# A nanobody against the regulatory subunit of acetolactate synthase

An arginine just past the end of a helix is the most distinctive feature of this site: a positive charge beside a greasy helical face. The target is the small subunit of acetolactate synthase from an archaeon, possibly only one domain of it. In this enzyme, the small subunit regulates the catalytic one.

Target sequence: MSTSKRKSSDTRVPIALLVYDHPGVMMKVTGLFARRGFNIASISVGHSEREGFSRITIVAEGDEATIEQIIKQLNKLVDVVKVQHLHPDRSTMREFALVKVDVKDNQARQEIMTLVEIYRGKVIDVTTKTMTVEVSGSEQKVDSFIDLLSEFVHIKEIVRSGLVALLRGEESITLD

The binder is a nanobody, numbered here simply by position along its chain.

Starting nanobody: EVQLVESGGGLVQAGGSLRLSCVASGITISNNIMAWYRQPPGNERDWVATISGGKTLYADSVKGRFTVSRDNAKNTLYLQMNSLEPEDTATYYCWDVDNGIWGQGTLVTVSS

Structure prediction before any mutation:
């Protein structure tokens, strides 16, 4: 695979959005990225703690000026209530993945079981030829699990949730 | 300040042994998934070993020769390397998988 290296100034920045749960809100948010040529490394969405609102976590890529522009533009969208740059030191960030692998023999099965235990994951499904395993944690933990798993078996399928994130401590991103 | 600092690298003849240390400061590593990686000259980082709780896992190329361990009282991860071969020449890095933190590395050179 040809590598498209990130420029040394480009970073991956998690941005939290609290949005009204109106039809078309995702199109407005992702449309902003498309119109401006901003890169999205991952995006997740789900209902928030308050009815009628959803929480979006976007991992954007760009230099410092680009990230600042993204945040300013997101704040101008009518359905976007709050926008917060989530700094890794002050945030907790997690990802979930399901990974299906081909298993050729009992040795490969045992190595996968050991790796799953080390990563505090779970075996979700087993057939005579495949295993499906889950892992959750930081993006780095999930990445390293997948990387190590590929050392032992062929990975048939990966499904990742994208990053979800909260501020640490008493701070929160809420209406109040 | 959160840091991982490796030490114990150096020049050793084939068949020799070295013990690498990785000292953590600003974080506690006792319950974390910790790993050793190595980067041979001109190549990408390769996985060496991983430890979590009482469980360990090793790359096939080092099984039986290398042992990962840790001393929780000293907040230190170790890699005991025995029966070293020239292909073990690399910069060795420790990695806190849970926190996503790498050390700066320690160079191991194995001469024939």
């Amino acid at each position: 695979m040809s590598t498209s290296k990130r420029k040394s100034s480009d970073t991956r920045v998690p941005i939290a959005l609290l949005v009204y749960d109106h039809p078309g809100v995702m199109m407005k948010v992702t449309g902003l990225f498309a119109r401006r040529g901003f890169n999205i490394a991952s995006i997740s969405v789900g209902h928030s703690e308050r009815e009628g609102f959803s929480r979006i976590t976007i991992v954007a890529e760009g230099d410092e000026a680009t990230i600042e522009q993204i945040i300013k533009q997101l704040n101008k969208l009518v359905d976007v209530v709050k926008v917060q740059h989530l700094h890794p030191d002050r945030s907790t960030m997690r990802e979930f993945a399901l990974v299906k692998v081909d298993v050729k023999d009992n040795q490969a099965r045992q190595e996968i079981m050991t790796l799953v235990e080390i990563y505090r994951g779970k075996v979700i499904d087993v057939t005579t030829k495949t295993m499906t395993v889950e892992v959750s944690g930081s993006e780095q933990k999930v990445d390293s699990f997948i990387d190590l798993l590929s050392e032992f078996v062929h990975i048939k399928e990966i499904v990742r949730s994208g990053l979800v994130a909260l501020l640490r401590g008493e701070e929160s991103i809420t209406l109040d | 300040e959160v840091q991982l600092v490796e030490s114990g690298g150096g020049l050793v003849q084939a068949g020799g042994s070295l013990r690498l240390s990785c000292v953590a400061s600003g974080i506690t590593i006792s319950n974390n998934i910790m790993a050793w990686y190595r980067q041979p000259p001109g190549n990408e980082r390769d996985w060496v070993a991983t430890i979590s709780g009482g469980k360990t896992l090793y790359a096939d190329s080092v099984k039986g020769r290398f042992t990962v361990s840790r001393d929780n009282a000293k907040n230190t991860l170790y890699l005991q390397m025995n029966s070293l071969e020239p292909e073990d020449t690399a910069t060795y890095y420790c990695w806190d998988v849970d926190n996503g933190i790498w050390g700066q590395g320690t160079l191991v050179t194995v001469s024939s």

All the structures and outcomes below are computed predictions, and no experiment has tested them.

The arginine is the target's R120. Before it, one helix presents E111, T114, L115, E117, I118 and Y119; a second offers K141, S144, L148 and F152. In the starting model, the nanobody's D98 forms a salt bridge with R120, its I33 rests on I118 and Y119, and its W47 and L57 cover L148, L115 and F152. K55 pairs with E117, and K63 with E111. Each candidate below changes one nanobody residue in the template, the best design so far.

1. Will the target be bound less tightly after D98Y? Yes, far less tightly, by prediction, so the template keeps D98. This residue sits in CDR3, where its negative charge forms a salt bridge with the target's R120. Tyrosine is larger and carries no charge, so it cannot replace that bridge. The model finds no dependable placement for the changed nanobody, and the lost charge pairing is a likely reason.

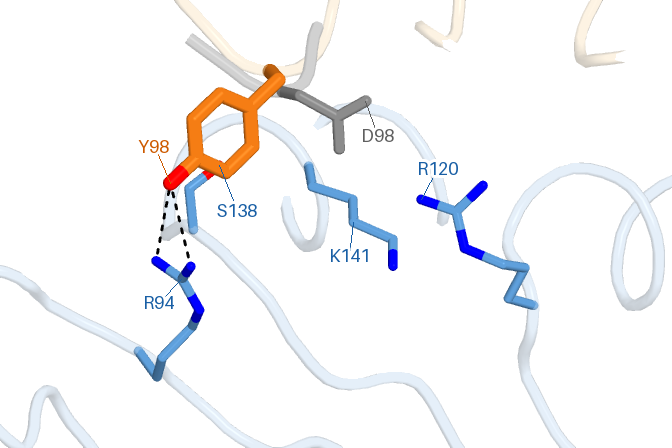
In this close-up of D98Y, the old side chain is gray, the new one orange, and the target's residues, including R120 and K141, blue. Each close-up shows one of several predicted models, with close polar atoms joined by dashes; some don't hold up in repeat predictions, and the text doesn't count them.

2. Would I33W disrupt binding to the target? Yes, the prediction is of severe disruption, and I33 stays. This CDR1 isoleucine touches I118, Y119, R120 and K141 on the target, a mixture of greasy and charged neighbors. Tryptophan is also greasy but much bulkier. With no reliable pose to read, size is only an inferred cause: the space that holds isoleucine may not admit the larger ring system.

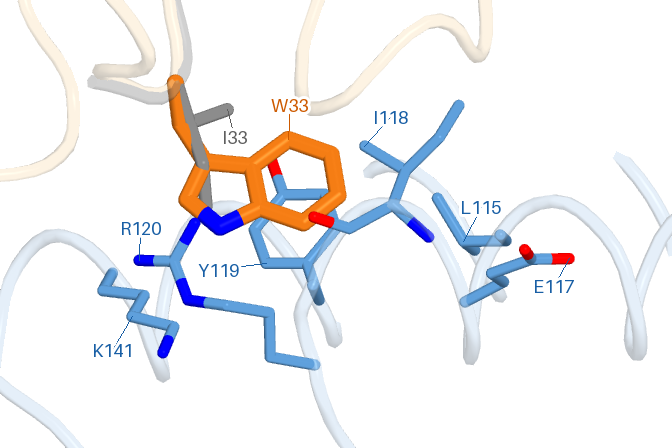
Close-up of I33W, laid onto the template's pose, with target residues I118, Y119, R120 and K141.

3. Give a verdict on K55L: tighter, looser, or same binding? Tighter, the model predicts, and the replacement enters the template. In CDR2, K55 touches the target's E117 and I118 and forms a salt bridge with E117. L55 keeps both neighbors but gives up the bridge. Leucine's greasy side chain may suit I118 better than lysine's charged one, though the contacts alone do not show why this should outweigh a lost charge pair.

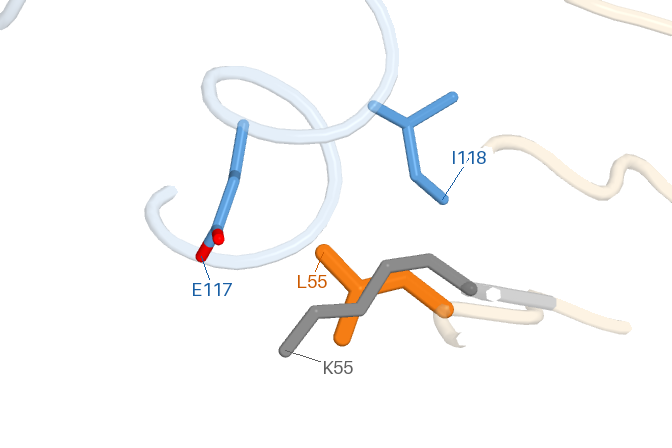
Close-up of K55L beside target residues E117 and I118.

4. Will the target be bound less tightly after T50S? No, more tightly, according to the prediction, and S50 joins L55 in the template. Position 50, also in CDR2, lies at the fringe of the target's I118 and L148, making only slight contact with either. Serine is a little smaller than threonine and keeps the hydroxyl group. The listed contacts are the same before and after, so they leave the gain unexplained.

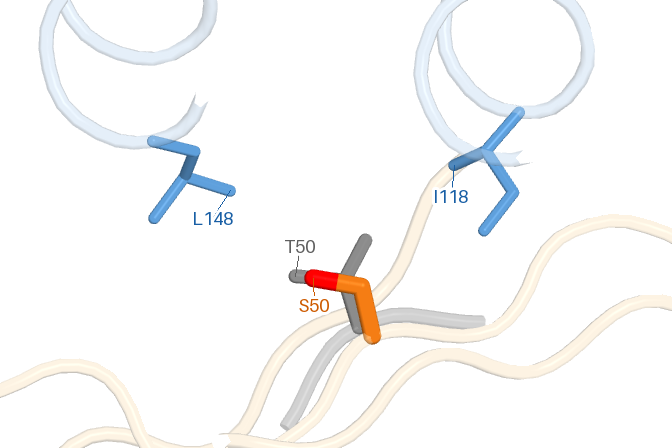
Close-up of T50S near target residues I118 and L148.

5. Would I33F disrupt binding to the target? Yes, the predicted loss is large, and the template is unchanged. In the current model, the CDR1 isoleucine touches the target's I118, Y119 and R120. Phenylalanine is smaller than the tryptophan tried earlier, yet it too leaves the model without a trustworthy arrangement. Both replacements are greasy, so lack of greasiness is not the problem; the shared difference is a bulky aromatic ring, which this position seems unable to accept.

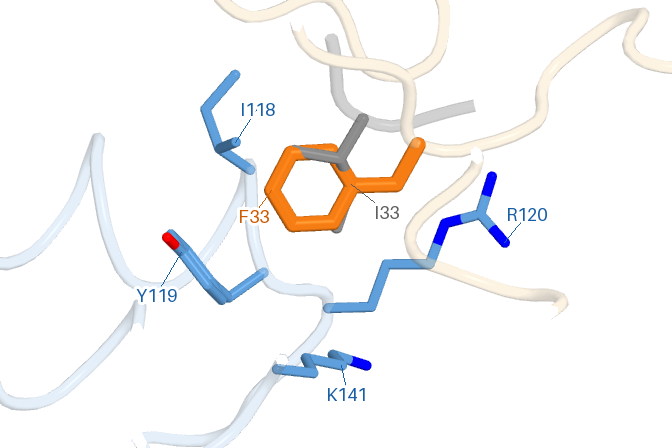
Close-up of I33F with target residues I118, Y119, R120 and K141.

6. Give a verdict on L55K: tighter, looser, or same binding? About the same, as predicted, so L55 remains. This replacement restores the original CDR2 lysine, now with S50 nearby. K55 regains its salt bridge with the target's E117 but no longer touches I118. The two effects may roughly offset each other. The earlier gain from leucine is therefore not clearly mirrored when it is reversed, and the preference at position 55 should be held loosely.

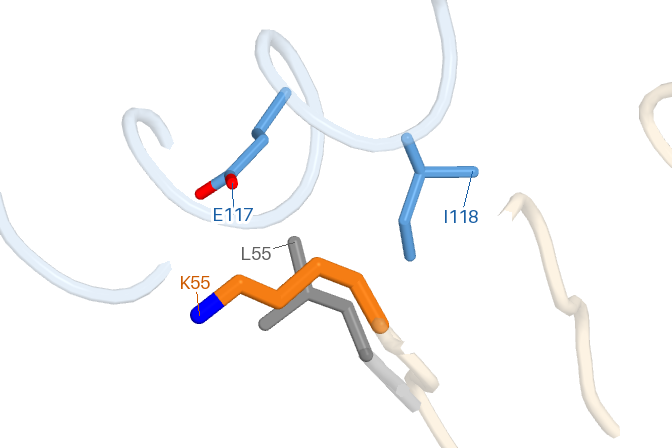
Close-up of L55K beside target residues E117 and I118.

7. Will the target be bound less tightly after S52R? No, a tighter complex is predicted, and R52 is carried forward with S50 and L55. In CDR2, the serine side chain hydrogen-bonds to the backbone of the target's I118. Arginine does so with the backbone of both E117 and I118, and also touches R120. That places two positive charges close together, an apparent drawback. The longer side chain's extra hydrogen bonding may more than compensate. Elsewhere, L57 gains contact with E111, while I33 loses R120.

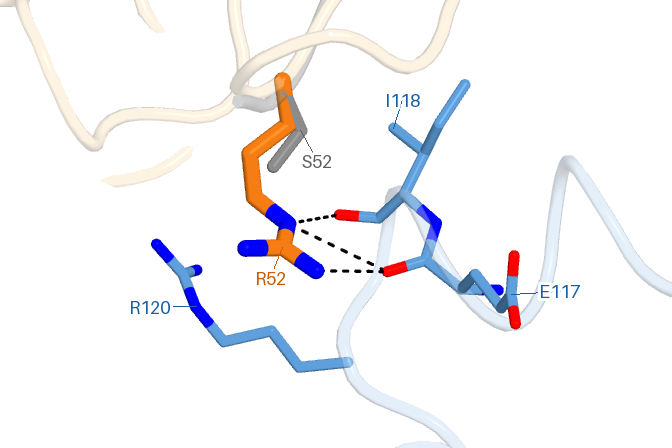
Close-up of S52R with target residues E117, I118 and R120.

8. Would N31D disrupt binding to the target? No, predicted binding looks undisturbed, but it is not improved either, and N31 stays. This CDR1 residue reaches the target's R120 through a hydrogen bond from its own backbone, which survives the replacement. Aspartate adds a salt bridge to the same arginine. Since D98 already supplies a negative charge there, a second one may bring little extra benefit.

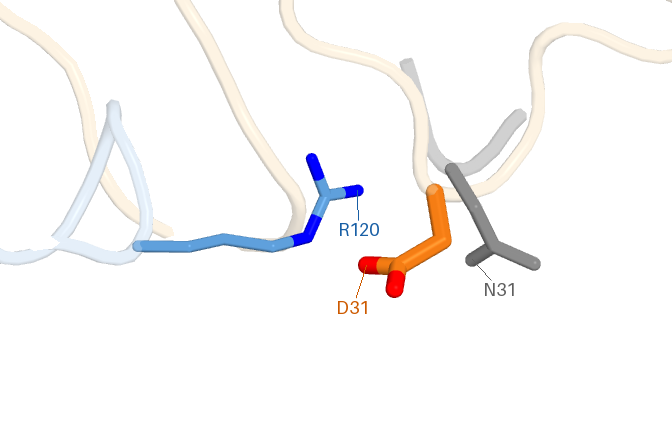
Close-up of N31D beside target residue R120.

9. Give a verdict on V97F: tighter, looser, or same binding? Looser, in the model's estimate, so V97 is retained. This CDR3 valine touches the target's Y119 and K141. Phenylalanine keeps both and adds S144, but the neighboring W95 loses its own contact with S144. I33 regains R120, and S50 forms a hydrogen bond with Y119. More contacts do not bring a better result here; the larger ring may be crowding W95 out of its place.

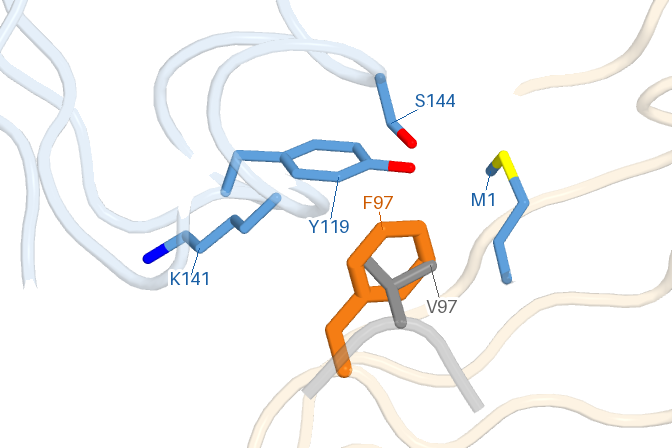
Close-up of V97F with target residues M1, Y119, K141 and S144.

10. Will the target be bound less tightly after L55F? No, about equally tightly, by prediction, and the template still carries L55. In CDR2, phenylalanine touches the same target residues as leucine, E117 and I118, while nearby S50 comes into contact with I118. The aromatic ring adds bulk without adding a partner of its own, which may be why little changes. This position appears tolerant: lysine, leucine and phenylalanine now all look similar in the current setting.

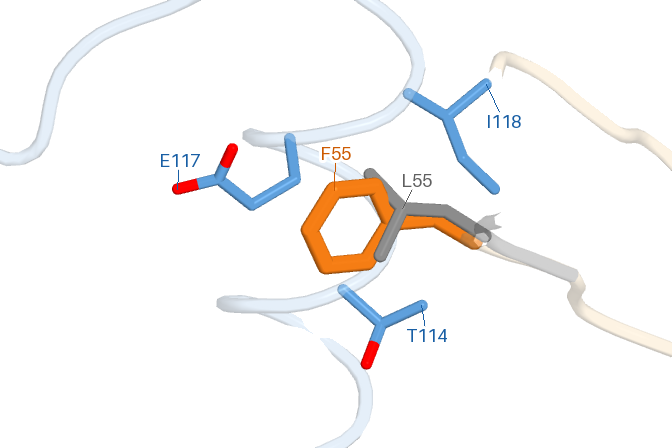
Close-up of L55F with target residues T114, E117 and I118.

11. Would N31F disrupt binding to the target? Yes, profoundly, the model predicts, and N31 is kept. The CDR1 backbone hydrogen bond to the target's R120 is still there, and the only listed loss is L57's contact with E111. That seems too little to account for so large a decline. One possibility is that exchanging a polar side chain for a greasy ring, which gains no target contact, is unfavorable in itself.

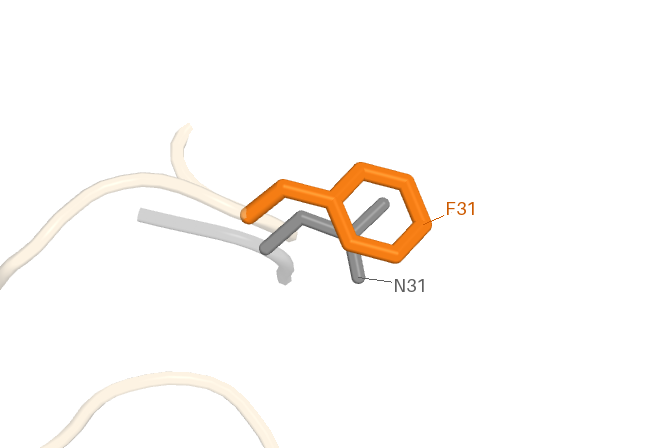
Close-up of N31F, with no target residue close enough to be drawn.

12. Give a verdict on S50K: tighter, looser, or same binding? Looser, by prediction, and S50 stays. The small CDR2 serine makes only marginal contact with the target's I118 and L148. Lysine reaches further, hydrogen-bonding to Y119 and touching both Y119 and L148. Around it, W47 gains a hydrogen bond to E151, but D46 comes close to that same negative charge, and L57 loses E111. The long side chain may gain its own contacts at its neighbors' expense.

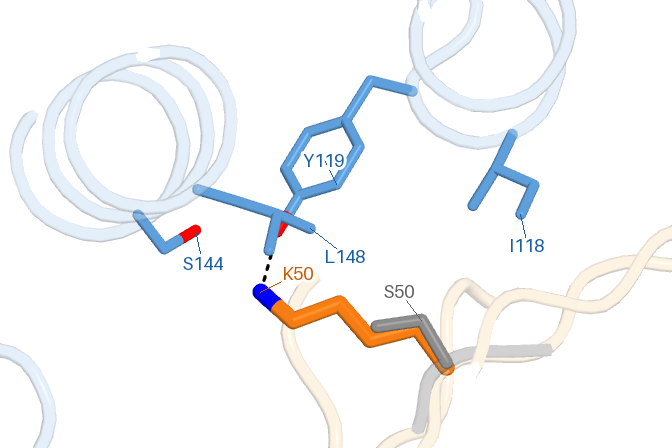
Close-up of S50K with target residues I118, Y119, S144 and L148.

13. Will the target be bound less tightly after L57Y? Yes, much less tightly, according to the model, so L57 remains. This CDR2 leucine lies against the target's E111, T114, L115 and F152. Tyrosine gains a hydrogen bond to E111 but loses T114, and V97 in CDR3 loses Y119. The bulkier, more polar side chain probably fits this largely greasy patch less well, and the new hydrogen bond does not make up for it.

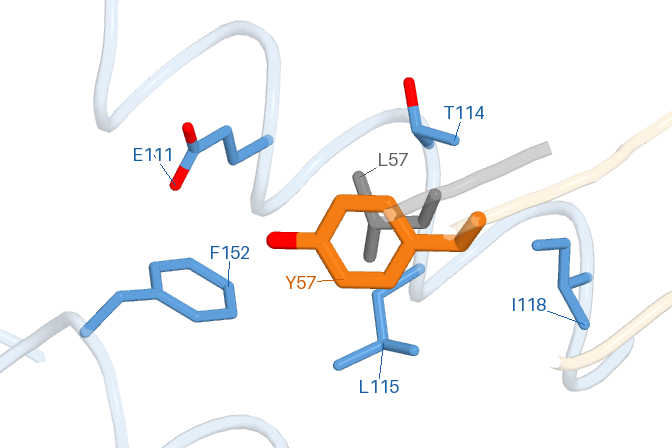
Close-up of L57Y with target residues E111, T114, L115, I118 and F152.

14. Would L57R disrupt binding to the target? Yes, a drastic loss is predicted, and the leucine is kept again. Arginine could in principle pair with the target's E111, yet the model offers no pose firm enough to show whether it does. Like tyrosine, it is larger and more polar than leucine. A long charged side chain facing L115 and F152 is a plausible source of the trouble.

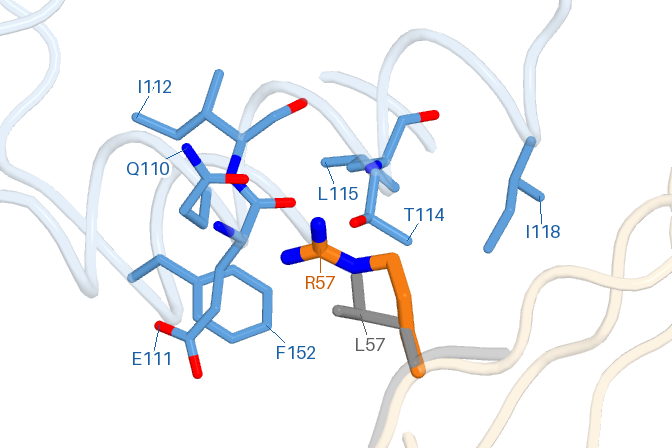
Close-up of L57R, laid onto the template's pose, with target residues E111, T114, L115 and F152.

15. Give a verdict on R52W: tighter, looser, or same binding? Looser, the prediction says, and R52 holds its place in CDR2. Tryptophan still touches the target's I118 and R120, adds E117, and removes the close pair of positive charges. But the side chain's hydrogen bonds to the backbone of E117 and I118 vanish, as does N31's backbone bond to R120. Losing that hydrogen bonding probably matters more than the added aromatic surface.

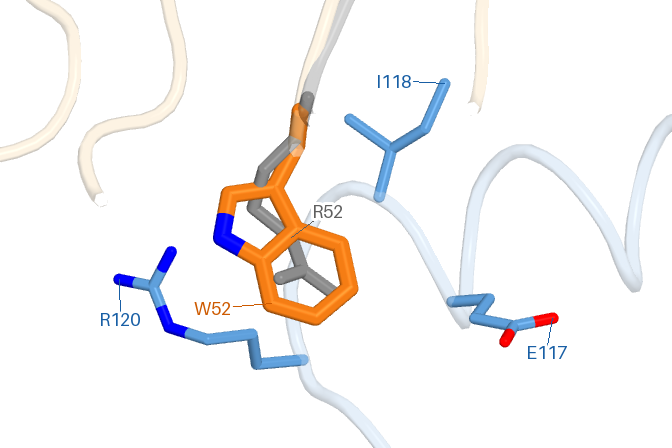
Close-up of R52W with target residues E117, I118 and R120.

16. Will the target be bound less tightly after G100Q? No, about equally tightly, the model suggests, so G100 stays. Glycine, in CDR3, has no side chain and only grazes the target's Q140. Glutamine hydrogen-bonds to S138 and touches both S138 and Q140, while V97 loses its contact with Y119. The gain at the edge and the loss nearer the center may cancel out.

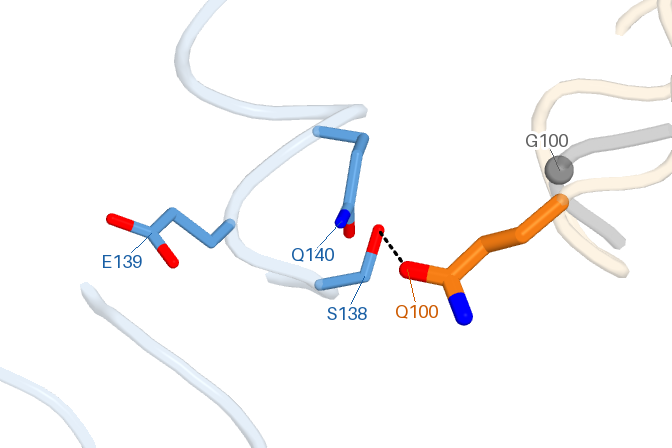
Close-up of G100Q with target residues S138, E139 and Q140.

The best design overall is therefore the starting nanobody with T50S/S52R/K55L, and it is predicted to be far better than the start.

Final nanobody: EVQLVESGGGLVQAGGSLRLSCVASGITISNNIMAWYRQPPGNERDWVASIRGGLTLYADSVKGRFTVSRDNAKNTLYLQMNSLEPEDTATYYCWDVDNGIWGQGTLVTVSS

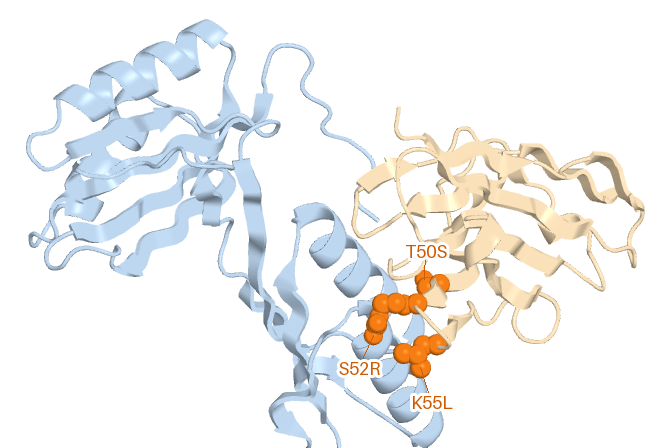
The whole final complex, with the target pale blue, the binder pale orange, and the side chains that differ from the start shown as orange spheres.

What does this target want from a binder? The predictions favor a negative charge facing R120, supplied by D98; the uncharged tyrosine tried there fares far worse. A second acid, at position 31, adds nothing clear, and a greasy ring there is strongly disfavored.

Against I118 and Y119, position 33 calls for a compact greasy side chain such as isoleucine, not a large aromatic one. Position 57 needs leucine against L115 and F152, and both larger, more polar replacements are heavily penalized. At position 97, valine is preferred to phenylalanine.

Position 52 favors a side chain that can hydrogen-bond to the exposed backbone at E117 and I118. Arginine does this best among those tried, even with R120 close by. Position 50 favors a small serine over threonine or lysine, though the contacts do not explain its advantage over threonine. Position 55 is forgiving: leucine was an improvement when introduced, but lysine and phenylalanine later look equivalent.

W47, K63 and W95 also line the predicted interface, but they were never varied, so their importance remains untested even in the model. The broader caution is that a new contact is not a gain in itself: several replacements add one and are still predicted to bind no better, or worse, often while a neighboring residue loses its hold.